# Substitutions in a minibinder against 3-dehydroquinate dehydratase

Target, 3-dehydroquinate dehydratase from Chromatiaceae: MKLLLIQGANLRSLGQRQGGDYDTPSAVELDATLRRHAERWDYSLEIVYTSSEGEAIDTVYDRVEVGIDGILANPGGFTYHSLALRDCLSYVAPPYIEIHLTNIDRRGIRSALSSAAVGVVHGFGVDSYLIGLEAMLRHLRHARFQDH

Starting design, a minibinder of 92 residues: GERYEVTEDLELDDITYTVVAILENDDDDNSVRARVVADDGSEYESVGVLDFNTELDPDNFEIKDVEKLGPNILIVEMESSGKFAFAAVKKQ

Predicted starting complex, target first:
């Protein structure tokens, strides 16, 4: 299986503080953790950081052409208004799972992208990424067995 | 709405987890969550949202598996009539 994770607007600065008040890893530490998960579960994971909606759209189309099986994103700043990216994610065949660190419902946030998603994982902090990846793998496995 | 519970003891890494899975019907929506207590007294609850559009049959609803995703997160897998759902729980 080949999965694409888009780390959206402003997520390059993830985990800028270190210390007892902040348990969020840096982007580098998170990527290492996610790549270890990909090795353990034997799938291919590409992680792309972008703050450009146009670049995110182009990346999705380019990777779908190569034949990816699933798309995940923490949209970051794209959450609020990125309707072009939503349309892209709705159009392409691979399923989309959306990830947020915080519980966006409790924050009163309605994602512009989540209507394109087969599922949303939010409120688990950085563990939302691992949960989202696991959910994608299980979603794809169950889709392969739906006809029986 | 109606509320259905199933309980199962599952062993993982020499720890026995008592898992309570909860299915709630509210009009046309089903929600699934879980609580877990380890035999060391650790408690886990659903604190985030794992929202997949999956329907479960409460008459044939069972806990299939528990799995660690990190030191503080468990995934609970449930099944009903060949359909799967997941709940994620965080250590309190």

The site on the target combined a strand, G119 to H122, with the neighboring loops and a helical surface that included I131, E134, R138 and H142. In the starting design, binder V49 and D51 formed backbone hydrogen bonds with that strand, while side chains from the binder's later strands lay against the helix.

All structures and binding outcomes here were predicted by computer, and none came from an experiment. In each round, a script made substitutions in the working design, meaning the best one so far, and the variant was compared with it. Substitutions always refer to the binder.

## Round 1: D29S, E55D, P71D and V89A

We began at the margins. Binder D29, E55 and P71 had no stable contact with the target, and V89 only grazed target F124.

Computed binding went up sharply, and all four substitutions entered the working design. Yet none of the new residues made a stable contact. The changes appeared elsewhere: binder K90 gained a salt bridge with target D127, F52 reached target H139, and I75 met target E134. Binder E67 lost both its salt bridge with target R138 and its proximity to the like-charged E134. The binder may have settled differently, but no single substitution could be credited.

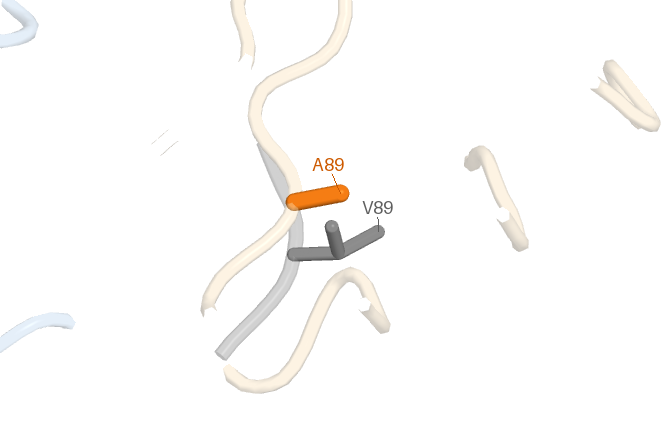
V89A, with no target residue near enough to draw; close-ups show the old side chain in gray, the new one in orange and target residues in blue. Only one of the repeated predictions is pictured each time, with dashes for its possible hydrogen bonds; the description keeps to bonds found in a majority of the models.

## Round 2: V47M

Binder V47 sat in a loop and rested against target F124. Methionine kept the position hydrophobic but lengthened it.

This was predicted to be severely damaging, and the working design stayed as it was. The variant could not be placed on the target with confidence, so there were no new contacts to read. Perhaps the space beside F124 suited a compact, branched side chain better than a long one.

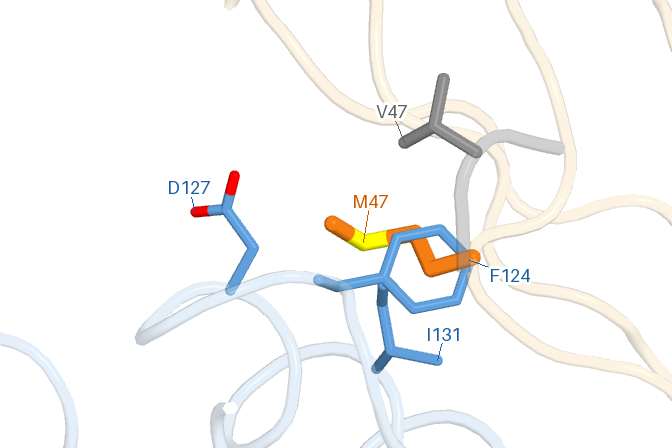
V47M, overlaid on the earlier design's pose, with target F124, D127 and I131.

## Round 3: L50Q and D51F

Both positions lay in the binder strand that paired with the target. L50 packed against target V121, and D51 shared a backbone hydrogen bond with target V120.

The predicted effect was strongly negative, and the pair was dropped. No reliable binding arrangement emerged. Glutamine may have put a polar group against a hydrophobic surface, while phenylalanine replaced a small acid with a bulky ring. This round alone could not separate the two.

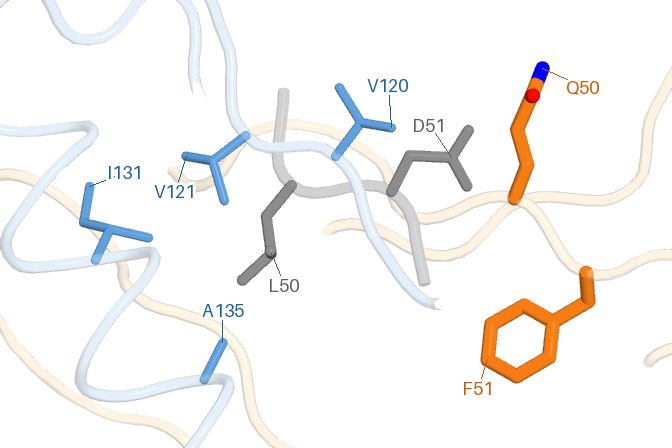
L50Q and D51F, overlaid on the earlier design's pose, with target V120, V121, I131 and A135.

## Round 4: V49L

In the same strand, binder V49 engaged target H122 through both a backbone hydrogen bond and packing. Leucine added just one carbon.

Computed binding fell steeply, leaving the variant without a trustworthy pose, and valine stayed. Valine branches close to the backbone and favors strands, so leucine may have supported the pairing less well or fitted poorly against H122.

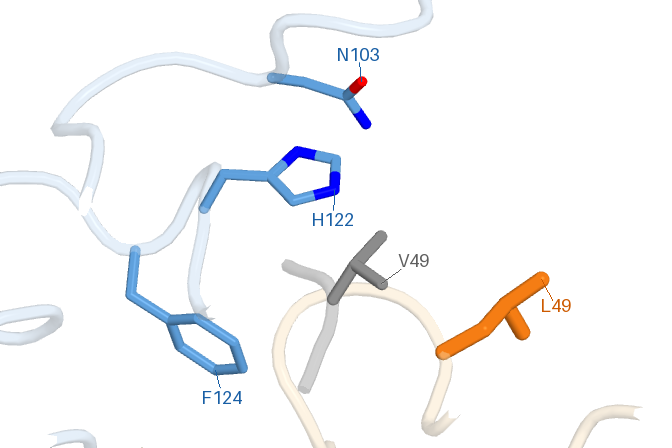
V49L, overlaid on the earlier design's pose, with target N103, H122 and F124.

## Round 5: F52M and D65L

Binder F52, in the loop after the pairing strand, lay against target I97, V118, G119 and H139. Binder D65 formed a salt bridge with target R138.

Together, the substitutions were predicted to be advantageous, and both were carried forward. M52 touched the same four residues, whereas L65 only brushed R138. Binder E67 regained its salt bridge with that arginine, along with its proximity to target E134. Binder I75 also met R138, and L50 left target V121. A flexible methionine may have fitted more easily while E67 took over the charge pairing, though the contributions were not separated here.

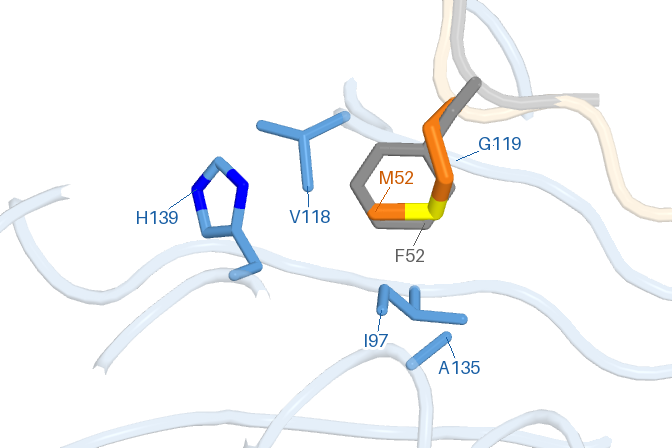
F52M, with target I97, V118, G119, A135 and H139.

## Round 6: D51F

This substitution now came alone. Binder D51 had contacted target V120 through its backbone.

The predicted effect was large and negative, so aspartate remained. F51 kept the backbone bond, binder N53 gained one with target V118, and L50 shifted from target I131 to V121. Those contacts did not explain the loss. Possibly the position preferred an acidic or polar side chain to a ring. The result also showed that D51F could have accounted for round 3, leaving the effect of L50Q unknown.

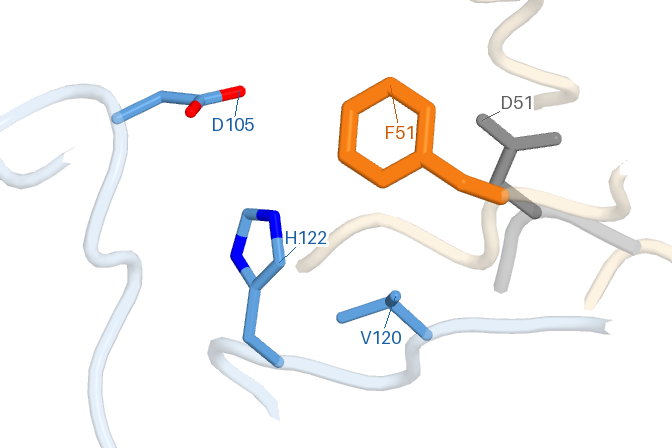
D51F, with target D105, V120 and H122.

## Round 7: M52L, N53F, I75A and A88L

Binder M52 lay against target I97, V118, G119 and H139, and N53 hydrogen-bonded to the backbone of target A117 and V118. Binder I75 packed against target R138, and A88 against target F124 and I131.

Computed binding went down a long way, and none of the four was kept. With no dependable pose, the cause stayed open. Phenylalanine lacked asparagine's hydrogen-bonding side chain, alanine could have left a gap at 75, and leucine could have crowded position 88.

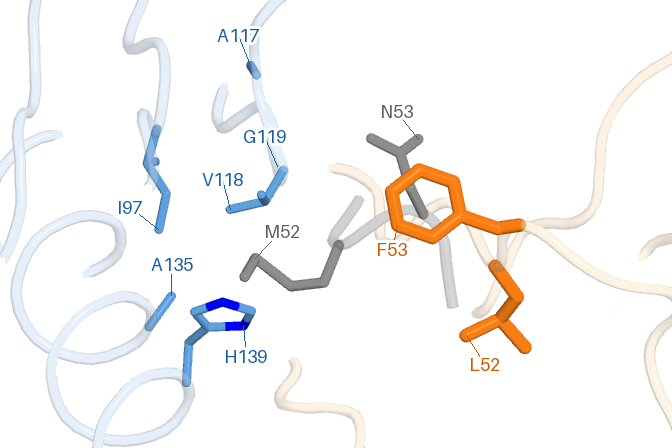
M52L and N53F, overlaid on the earlier design's pose, with target I97, A117, V118, G119, A135 and H139.

## Round 8: M52F

Here phenylalanine returned to position 52 while L65 stayed. The methionine had been touching target I97, V118, G119 and H139.

The reversal was predicted to be damaging, and M52 was retained. F52 made all those contacts and added target A135, so touching more residues did not mean better predicted binding. This isolated comparison supported a role for methionine in round 5, probably because a flexible chain suited the spot better than a rigid ring.

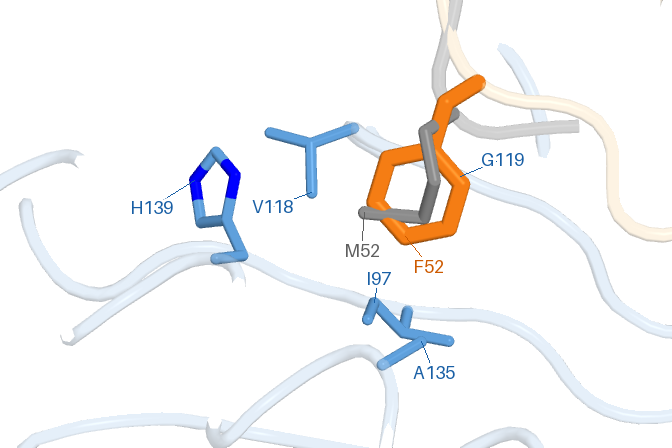
M52F, with target I97, V118, G119, A135 and H139.

## Round 9: D51E, E67D, L69M and F86M

Binder D51 bonded to the backbone of target V120, and E67 paired with target R138 near E134. Binder L69 lay on target L130 and I131, and F86 on target R138 and H142.

The set was predicted to be tolerated, with about the same binding, and the working design did not change. E51 kept the backbone bond. D67 kept the salt bridge and packed against R138, M69 added target E134, and M86 moved to target A135. Elsewhere, binder E77 lost a hydrogen bond to H142, N53 gained contacts with target V118, and L50 traded I131 for V121. Preserving charge and hydrophobic character probably helped, although gains and losses may have canceled.

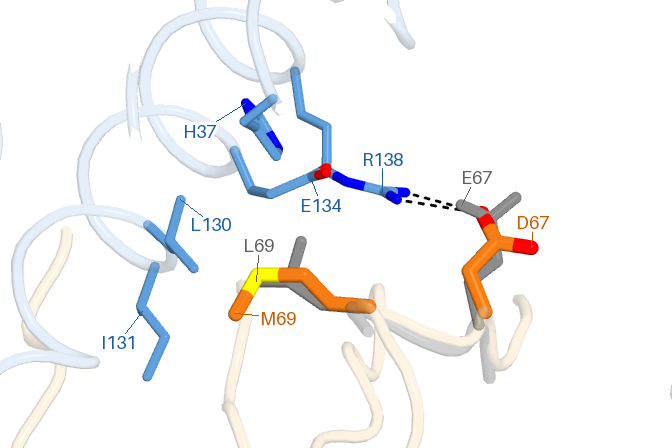
L69M and E67D, with target H37, L130, I131, E134 and R138.

## Round 10: V47M and L69F

Binder V47 rested on target F124, and L69 on target L130 and I131. Both replacements were larger.

Computed binding dropped heavily, no convincing pose was found, and the pair was set aside. Because V47M had done the same by itself in round 2, this said little about phenylalanine at 69.

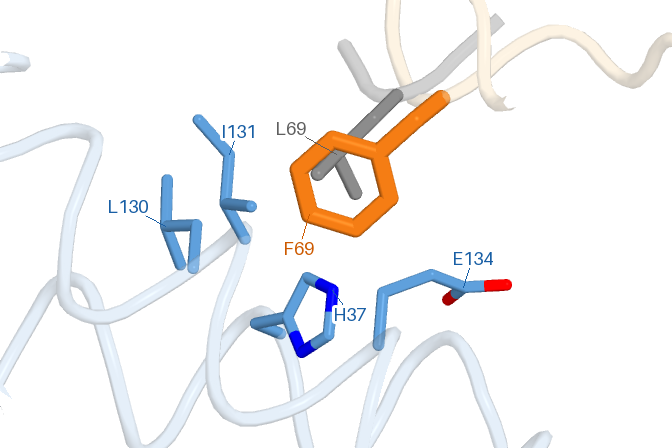
L69F, with target H37, L130, I131 and E134.

## Round 11: F86Y

Binder F86 packed against target R138 and H142. Tyrosine added a hydroxyl to the ring.

Computed binding went up, and Y86 joined the working design. The ring stayed against R138, and the residue now hydrogen-bonded to H142, while binder I75 lost its contact with R138. The likely benefit was that the hydroxyl gave the histidine a polar partner without sacrificing the ring's packing on the arginine.

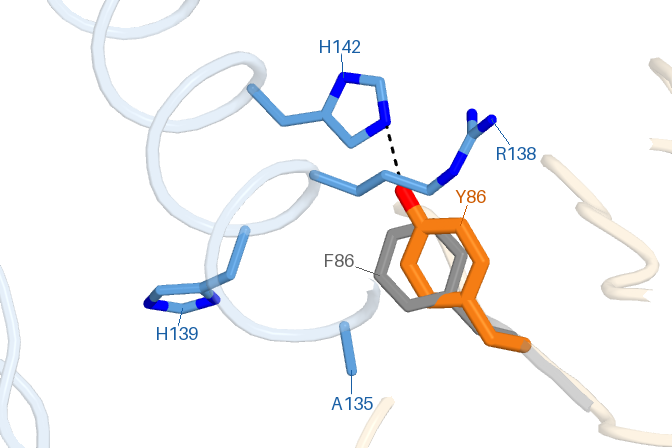
F86Y, with target A135, R138, H139 and H142.

## Round 12: E77Q

Binder E77 formed a salt bridge with target R138 and a hydrogen bond with target H142. Glutamine had nearly the same shape but no charge.

The substitution was predicted to be highly damaging and was not adopted. Q77 held no lasting contact with the target, even though glutamine can form hydrogen bonds. This suggested that the negative charge was what secured the side chain between these two partners.

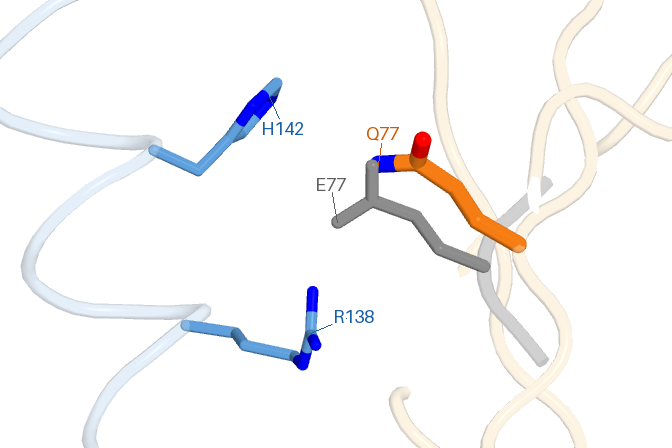
E77Q, with target R138 and H142.

## Round 13: E67Y and A88K

Binder E67 paired with target R138 but also lay near the like-charged E134. Binder A88 sat against target F124 and I131.

The predicted effect was strongly negative, with no credible pose, and both original residues stayed. Tyrosine would have removed a salt bridge along with any repulsion, and lysine would have brought a long, charged chain to a hydrophobic patch. Either could have been responsible.

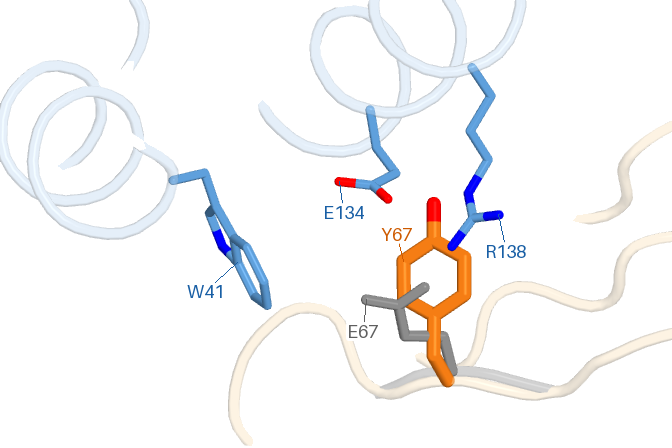
E67Y, overlaid on the earlier design's pose, with target W41, E134 and R138.

## Round 14: G48S, V49L, M52F and A88L

Binder G48 lightly touched target H122, G123 and F124, and V49 bonded to and packed against H122. Binder M52 now lay on target I97 and H139, and A88 on F124 and I131.

This combination was predicted to be very damaging and was discarded. Its placement on the target was uncertain. V49L and M52F had each lowered computed binding alone, so the loss could not be pinned on G48S or A88L.

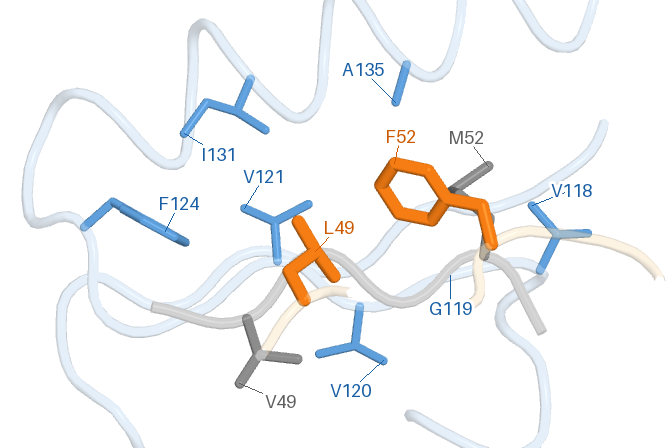
M52F and V49L, with target V118, G119, V120, V121, F124, I131 and A135.

## Round 15: E67L, I75M, E77F and A88L

Binder E67 and E77 both formed salt bridges with target R138, and E77 also bonded to target H142. Binder I75 packed against target I131, and A88 against F124 and I131.

Computed binding went far down, no pose could be trusted, and the working design stood. Removing both acidic partners of R138 was a plausible cause, consistent with round 12, though the other substitutions may have contributed.

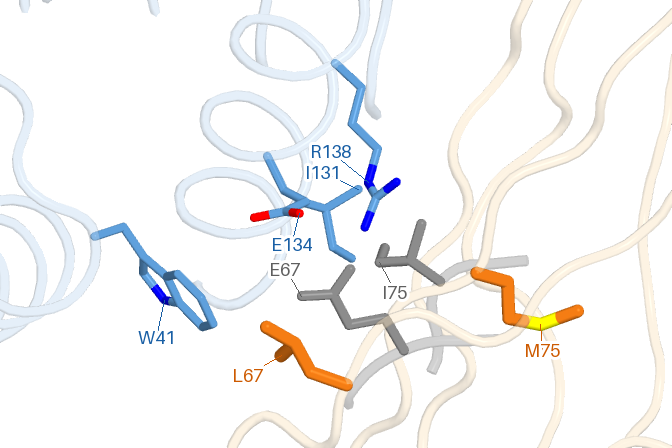
E67L and I75M, overlaid on the earlier design's pose, with target W41, I131, E134 and R138.

## Round 16: L65F and A88Q

Binder L65 made only glancing contact with target R138, while A88 lay against target F124 and I131.

The predicted effect was again large and negative, and neither substitution was kept. The variant had no well-defined pose. Glutamine may have been too large and polar for position 88. Every variant that enlarged this alanine lost predicted binding, but each carried other substitutions too, so crowding remained an inference.

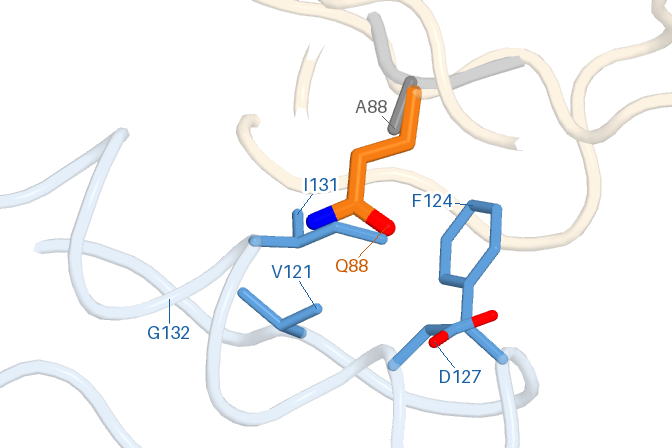
A88Q, overlaid on the earlier design's pose, with target V121, F124, D127, I131 and G132.

## The final design and what the target favored

The best design came from round 11 and carried D29S, F52M, E55D, D65L, P71D, F86Y and V89A. Its interface was modelled with confidence, and its predicted binding was far better than that of the starting design.

Final sequence: GERYEVTEDLELDDITYTVVAILENDDDSNSVRARVVADDGSEYESVGVLDMNTDLDPDNFEIKLVEKLGDNILIVEMESSGKFAYAAAKKQ

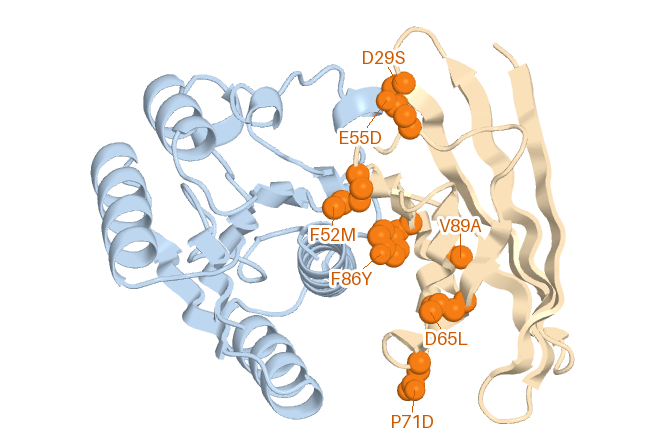
The final complex, with the target in pale blue, the binder in pale orange and the side chains that differ from the start as orange spheres.

Along the target's strand, the predictions favored backbone pairing from binder positions 49 and 51 to target H122 and V120. They preferred valine to leucine at 49, and an acid to phenylalanine at 51. In the following loop, methionine at 52 suited target I97 and H139 better than phenylalanine did, with N53 bonding to the backbone of target V118.

Around target F124, L130 and I131, the favored design presented modestly sized hydrophobic side chains: V47, L50, L69, I73, I75 and A88. Methionine at 47 was clearly disfavored, and enlarging position 88 looked risky on less direct evidence.

At the polar edge, the predictions favored glutamate at 77 and tyrosine at 86, both engaging target R138 and H142. An acid at 67 gave R138 another partner, and binder K90 paired with target D127. Above all, the predictions argued against neutralizing E77 or adding bulk at 47, 49 and 51.